Q: What is the target, and how does the starting design sit on it?

A: The target is a bacterial uracil-DNA glycosylase-like domain-containing protein, and the design is a 63-residue minibinder.

Target: MNRSDFDHRVDMFIRLLRKPAPDGVFHPWRDVDEELDQPRAARIRSDNLALYLRAHENARAILVGEAAGWAGCRFTGIPFTGENLFEGSDQLEWTNGLALKRSSSKETPYKERSATVVWGEIAGDRNIVLWNAVPWHPHRPAEPLTNRKPTRTEQEAGKAVLMQYLQLFDRAEPIAIGRVSQEVLARIGIEAGYIRHPSMGGHNKFREGVRQLRRRLKSASPAR

Starting binder: DDDDEEFRRLRRKIRLFRILYEQLEQSDDGGNDDAFDFVIDFLFDLMKDAARLMRRIRERRRR

Backbone model:
Amino acid sequence: MNRSDFDHRVDMFIRLLRKPAPDGVFHPWRDVDEELDQPRAARIRSDNLALYLRAHENARAILVGEAAGWAGCRFTGIPFTGENLFEGSDQLEWTNGLALKRSSSKETPYKERSATVVWGEIAGDRNIVLWNAVPWHPHRPAEPLTNRKPTRTEQEAGKAVLMQYLQLFDRAEPIAIGRVSQEVLARIGIEAGYIRHPSMGGHNKFREGVRQLRRRLKSASPAR
Amino acid sequence: DDDDEEFRRLRRKIRLFRILYEQLEQSDDGGNDDAFDFVIDFLFDLMKDAARLMRRIRERRRR
């Protein structure tokens, strides 16, 4: 597949992703909060995602988290990724030369603790691409800067997007990050590999799991 | 082995296609050309993967 074909598939995926979400979640690629966001924040987050997906076109593994977090994907549009990773001393290598932008109205960039652990292990390894089983951000009512475990209904609503993402990266194997992701993947018939979610004391097991995955990917695909 | 992995990938894609297609048929979103186009592109990729696997099986049989 040449670059224009994948670019087209990315554009189609993002258009599908922007369909309405269930009540009770924030939709990073459709919704704009007048107090927390810049005026065109949903477009900014959509553009960020398109750049991210294009940078990882040849991924061999998909790490599937639980849901978008308030300090990360909610504002960047990229799973496990806070605004701080686009600039300054925290800037990620793959972002160099790309027009990634903060979408929040906050003076300083948002930073997500789990994103630090995830990117600390995957670094600039473009064989690994990230997603979430529930793409949207579940929060407590009237408390947009909180996280909530996604309901079964929200998990079911997100299945189409998850399957579309798996097809977008159809040469990549899905790996569940945490129990919710594992259960959602199992319900669509996928016995995914498993890595412990880095939160709640899981960061060492997460690191070990990712290192094992990266070693396997290198031996299975010597130099291209 | 490589043939086993390719077969497992094809089976997975067939399952996902069926689920997505059934969701499209049950949805009152029939005017959404992007969802329909996605499912058609998915089917075309499935056909290509199936043809590739069939060729590998025939080549193995010659050995």

All structures and outcomes here are computational predictions, with no binding measurements behind them. The binder's first helix lays Leu16, Ile19 and Leu20 on a greasy patch around target Met163, while its Lys13 pairs with target Asp170. From the second helix, binder Phe38 rests on target Met12, Leu16, Gln164 and Gln167, and binder Phe42 on Gln167.

Q: What's the likely effect of R12F, F38W and F42L together?

A: Likely a loss in binding. Binder Arg12 lies against target Ile190 in the starting design, and with it and both phenylalanines replaced, no reliable pose emerges. The blame can't be divided from this candidate alone.

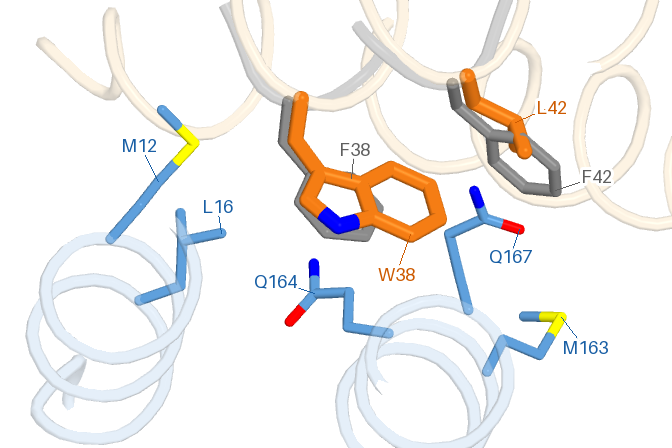
F38W and F42L overlaid on the earlier pose near target Met12, Leu16 and Gln167, with old side chains gray, new ones orange and target residues blue. Only one of the repeated predictions is pictured each time, with dashes for its possible hydrogen bonds; only those that persist from model to model count as bonds in the text.

Q: Is R12F alone deleterious to binding?

A: Yes, it is predicted to be, and the placement is again uncertain. A ring might seem to suit target Ile190, but arginine's flexibility and polar tip probably matter beside these loops.

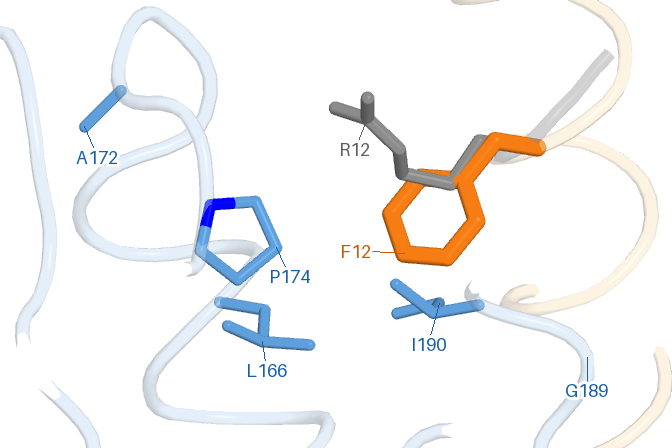
R12F overlaid on the earlier pose near target Leu166, Ala172 and Ile190.

Q: If F42A were adopted, would it be worth keeping?

A: No, predicted binding declines. Alanine removes the ring that covers target Gln167, and the binder finds no settled position, suggesting that this packing helps anchor it.

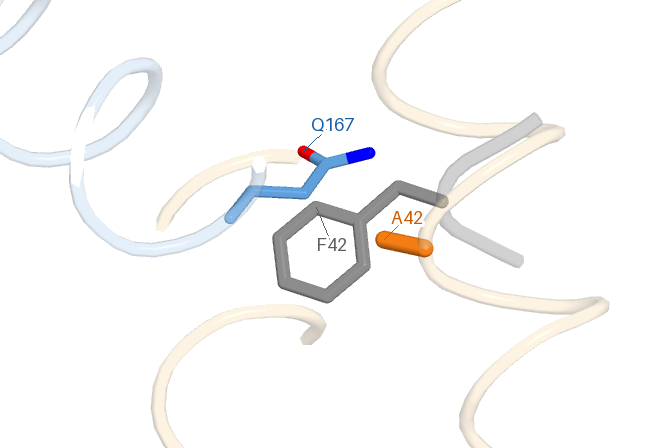
F42A beside target Gln167.

Q: Would R52E make a stronger or weaker candidate?

A: Stronger, the prediction suggests. Binder Arg52, on the second helix, sits near the likewise positive target Arg171. Glutamate makes no lasting contact, so the gain plausibly comes from relieving repulsion. Binder Arg9 also gains a salt bridge to target Asp170. This becomes the best design so far.

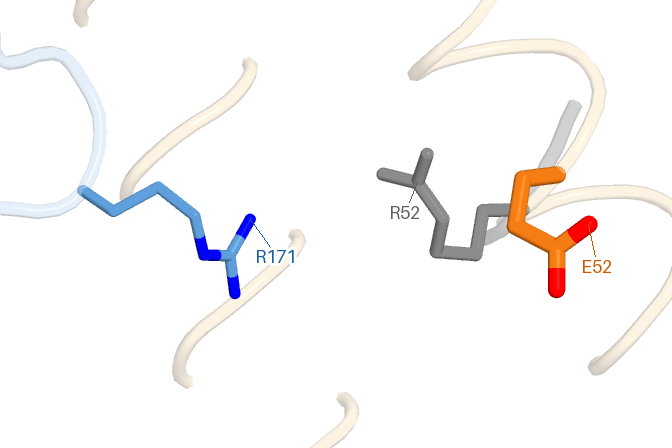
R52E beside target Arg171.

Q: Are K13H, I19V and D37M together predicted to strengthen or weaken binding?

A: To weaken it greatly, with no dependable pose. They remove the charge facing target Asp170, shorten a side chain on target Met163 and Ile188, and replace an acid grazing target Met12. Any of these could contribute.

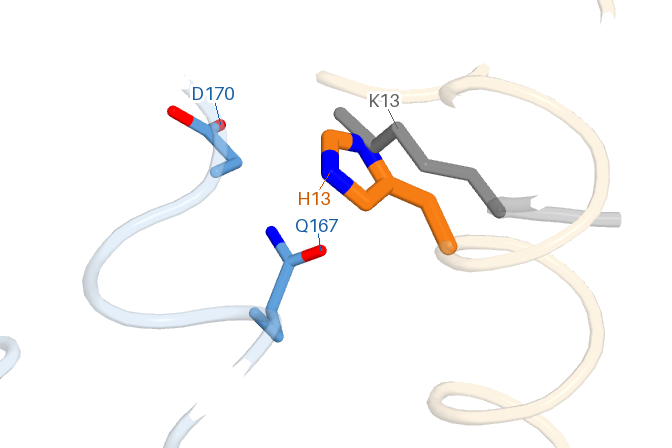
K13H beside target Gln167 and Asp170.

Q: Would R9M, Q23K and N32D hurt the binder's grip?

A: Yes, they are expected to weaken it. Binder Met9 still lies against target Asp170 and Arg171 but cannot form a salt bridge, and positions 23 and 32 lose their faint contacts. The binder shifts, gaining hydrogen bonds through its Arg12 and Lys13 while its Leu16 and Leu20 lose some packing.

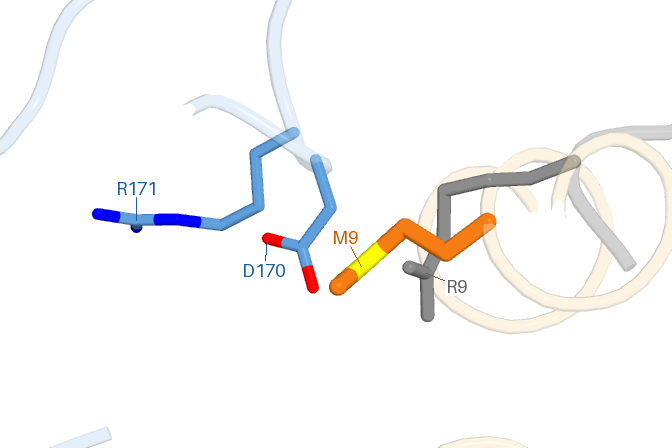
R9M beside target Asp170 and Arg171.

Q: What's the likely effect of L24Y?

A: Likely a large loss in binding, with the pose left unresolved. Binder Leu24, on the first helix, has no persistent target contact, so the contacts don't explain this.

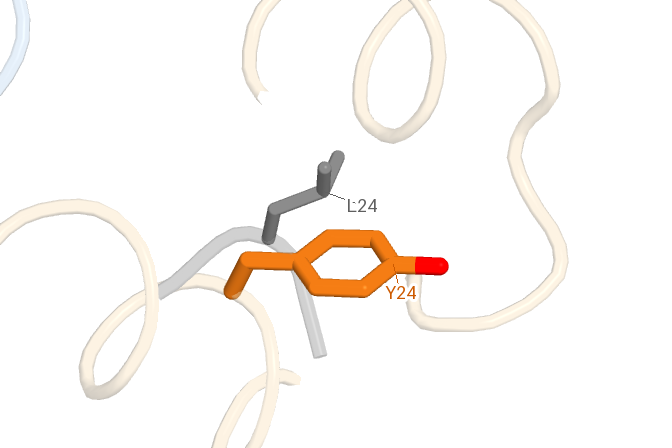
L24Y, with no target residue close enough to draw.

Q: Is K13R deleterious to binding?

A: Yes, severely so in the prediction. Binder Lys13 both packs and pairs with target Asp170. Arginine keeps the charge, yet no trustworthy pose results, so charge alone seems insufficient here.

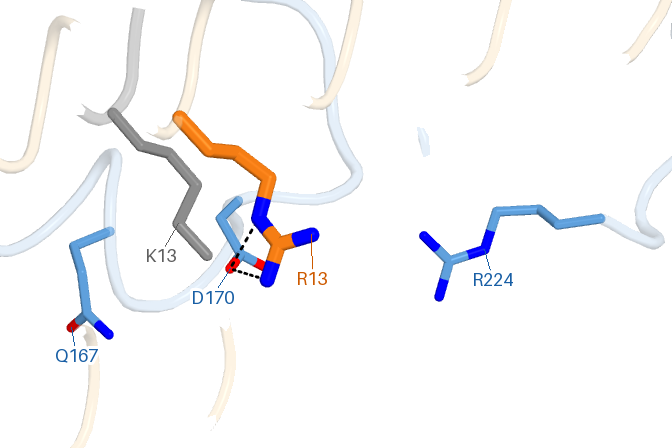
K13R near target Gln167, Asp170 and Arg224.

Q: Would R9H, F38M and F42Y be worth keeping?

A: No, predicted binding falls sharply and the placement becomes unclear. The binder gives up the arginine paired with target Asp170 and alters both rings around target Gln167, so no single cause stands out.

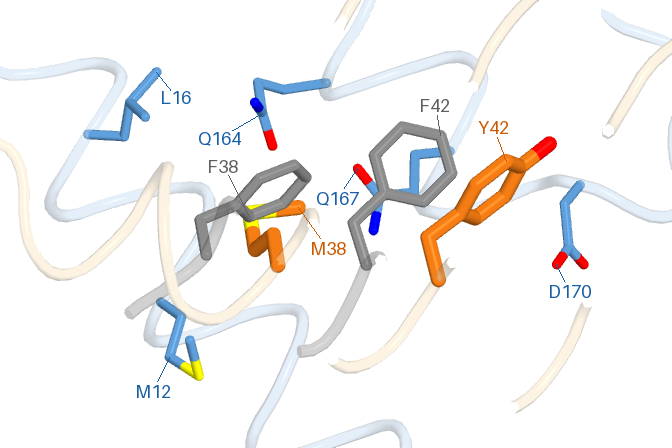
F38M and F42Y near target Met12, Leu16, Gln164 and Gln167.

Q: Would F42W make a stronger or weaker candidate?

A: Much weaker, by prediction, with no convincing pose. Since both alanine and tryptophan do worse, the spot over target Gln167 appears to favor something of phenylalanine's size.

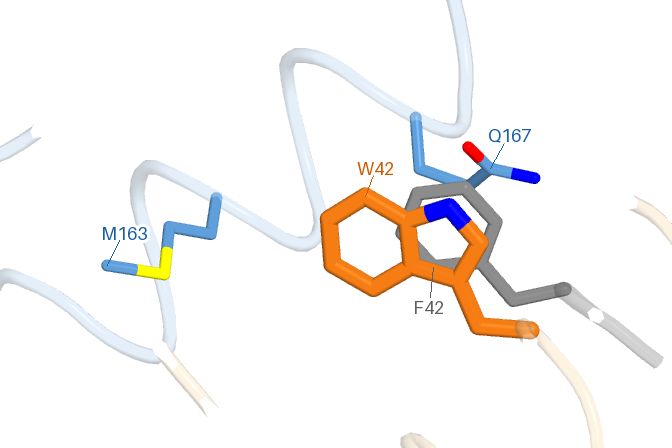
F42W near target Met163 and Gln167.

Q: Is L16I predicted to strengthen or weaken binding?

A: To strengthen it greatly. Binder Ile16 touches target Met163, Leu166 and Ile190, just as leucine does. Binder Arg15 gains a hydrogen bond to the backbone of target Ile188, while binder Ile19 loses touch with that residue. Isoleucine's branching may seat the helix better, though the contacts hardly explain so large a gain. It joins R52E in the best design so far.

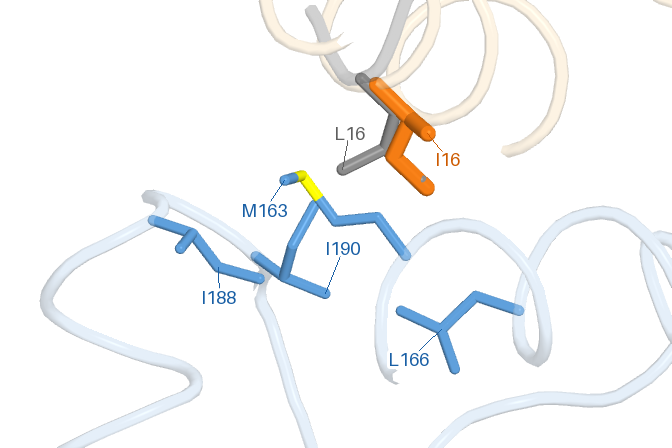
L16I among target Met163, Leu166, Ile188 and Ile190.

Q: Would R12F, F38V and D41E hurt the grip?

A: Yes, the prediction is far weaker binding and no stable placement. Binder Arg12 now donates a hydrogen bond to the backbone of target Ala172, which phenylalanine's ring cannot do. Valine shrinks the broad contact at binder position 38, while binder Asp41 has no regular partner to lose.

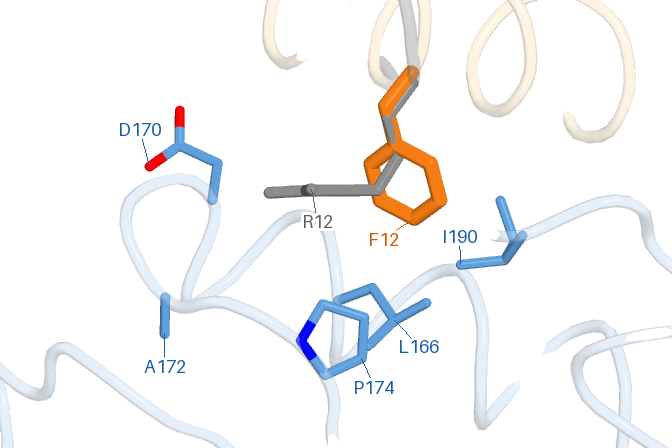
R12F overlaid on the earlier pose near target Asp170, Ala172 and Ile190.

Q: What's the likely effect of L20M?

A: Likely a large loss in binding. Binder Leu20 nestles against target Ala160, Met163 and Gln164, and with methionine the pose is uncertain. A compact, branched side chain may fit better than a long, flexible one.

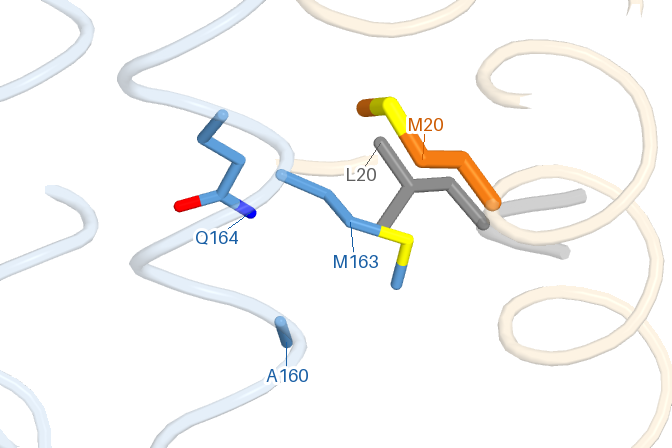
L20M near target Ala160, Met163 and Gln164.

Q: Are D2E, D37E and D49T together deleterious to binding?

A: No, they are predicted to help. Binder Asp37 only brushes target Met12, whereas the longer glutamate packs against it and forms a salt bridge with target Arg15. Binder Thr49 removes a negative charge near target Asp170, and position 2 stays out of contact. Binder Arg12 also gains hydrogen bonds to the backbone of target Leu166 and Phe169. The credit can't be separated, and all three enter the best design so far.

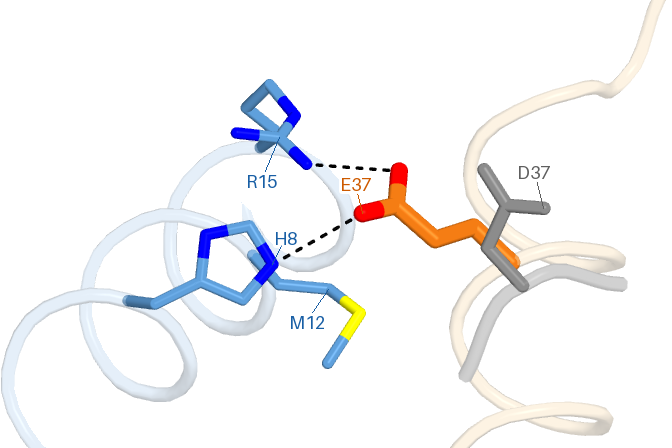
D37E near target His8, Met12 and Arg15.

Q: Would D29I be worth keeping?

A: Not especially; predicted binding barely changes. Binder Asp29, in the loop, pairs with target Lys19 in the starting design, but by now neither it nor isoleucine holds a contact. Aspartate stays.

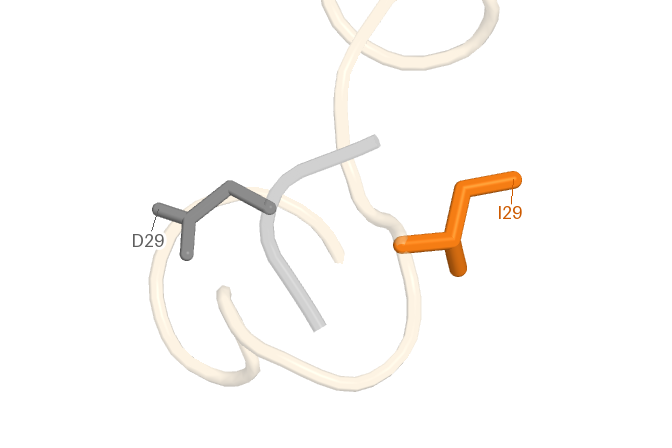
D29I, with the old binder overlaid on the new pose and no target residue close enough to draw.

Q: Would I16W, D41N and F42S make a stronger or weaker candidate?

A: Far weaker, in a prediction that yields no clear pose. Tryptophan may crowd the patch at target Met163, Leu166 and Ile190. Asparagine lacks the charge that binder Asp41 now pairs with target Arg9, and serine removes the ring over target Gln167.

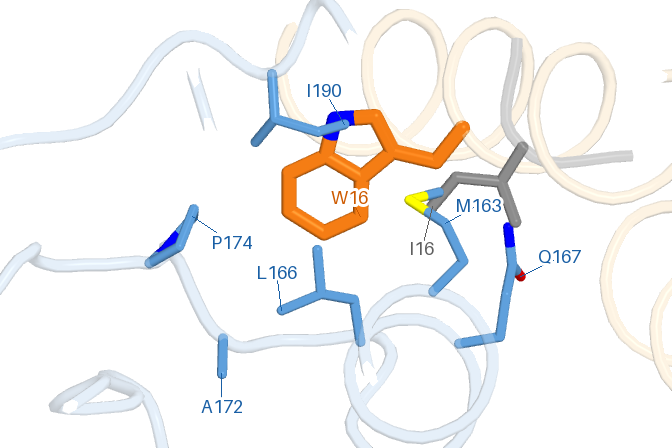
I16W near target Met163, Leu166 and Ile190.

Q: Is K13S predicted to strengthen or weaken binding?

A: To weaken it greatly. Serine keeps lysine's hydrogen bond to target Gln167 but loses the packing and salt bridge with target Asp170. Binder Arg9 also loses its salt bridge to Asp170, and binder Glu6 its pairing with target Arg171. Lysine seems to support this whole charged cluster.

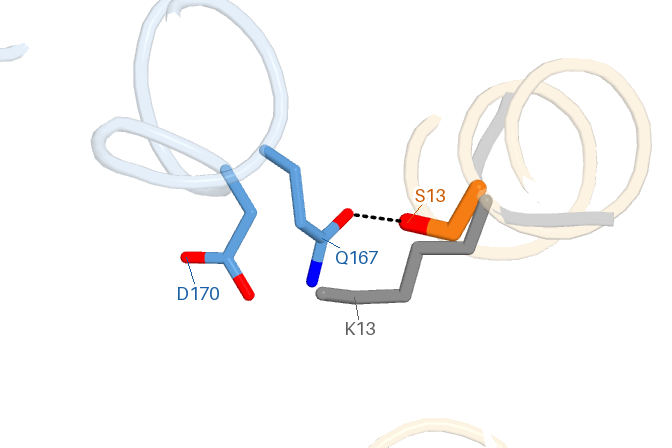
K13S beside target Gln167 and Asp170.

Q: Would R8Y, K13R and R15K hurt the grip?

A: Yes, a steep drop is predicted. Binder Tyr8 turns a glancing contact with target Glu191 into a hydrogen bond, and binder Lys15 keeps the backbone bond to target Gly189 but loses the packing. Binder Arg13 retains lysine's contacts, yet binder Glu6 and Arg9 again lose their salt bridges. K13R is a suspect, given its earlier result alone.

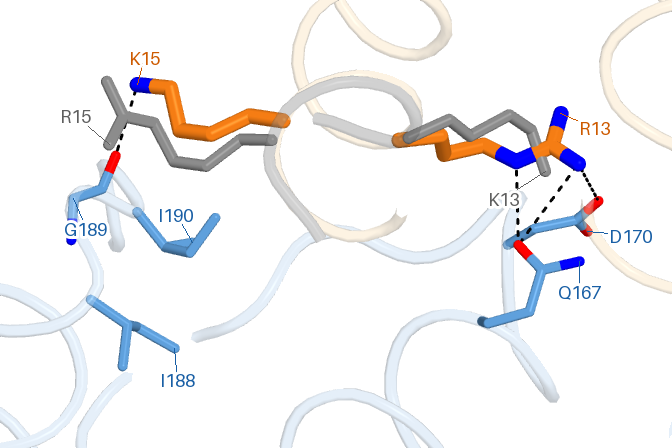
K13R and R15K near target Gln167, Asp170 and Gly189.

Q: Which design is best overall?

A: The one carrying D2E, L16I, D37E, D49T and R52E. It is predicted to bind far better than the start, with a confidently modelled interface.

Final binder: DEDDEEFRRLRRKIRIFRILYEQLEQSDDGGNDDAFEFVIDFLFDLMKTAAELMRRIRERRRR

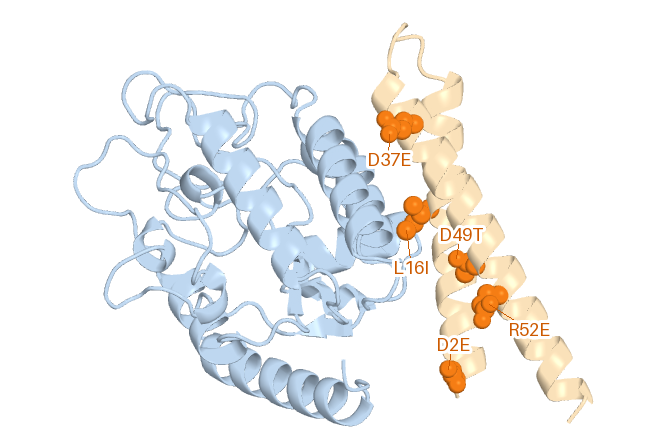
The final complex, with the target pale blue, the binder pale orange and side chains that differ from the start as orange spheres.

Q: What does this target want from a binder?

A: The predictions favor compact, branched hydrophobic residues around target Met163, especially binder Ile16 and Leu20, with Ile19 alongside. On the second helix they favor phenylalanine at 42, over target Gln167. Binder Phe38 packs broadly and looks worth retaining, though it is never changed alone.

For the target's loops, they favor binder Lys13 and Arg9 at target Asp170, with binder Arg12 and Arg15 hydrogen bonding to exposed backbone. Acids at binder positions 34, 37, 41 and 45 complement target Arg9, Arg15 and Lys19.

They argue against a positive charge at binder position 52 and, less certainly, a negative one at 49. They also disfavor phenylalanine at 12, tyrosine at 24, and resizing the ring at 42. Even mild swaps such as K13R and L20M bring large predicted losses, so shape seems to matter as well as charge and greasiness.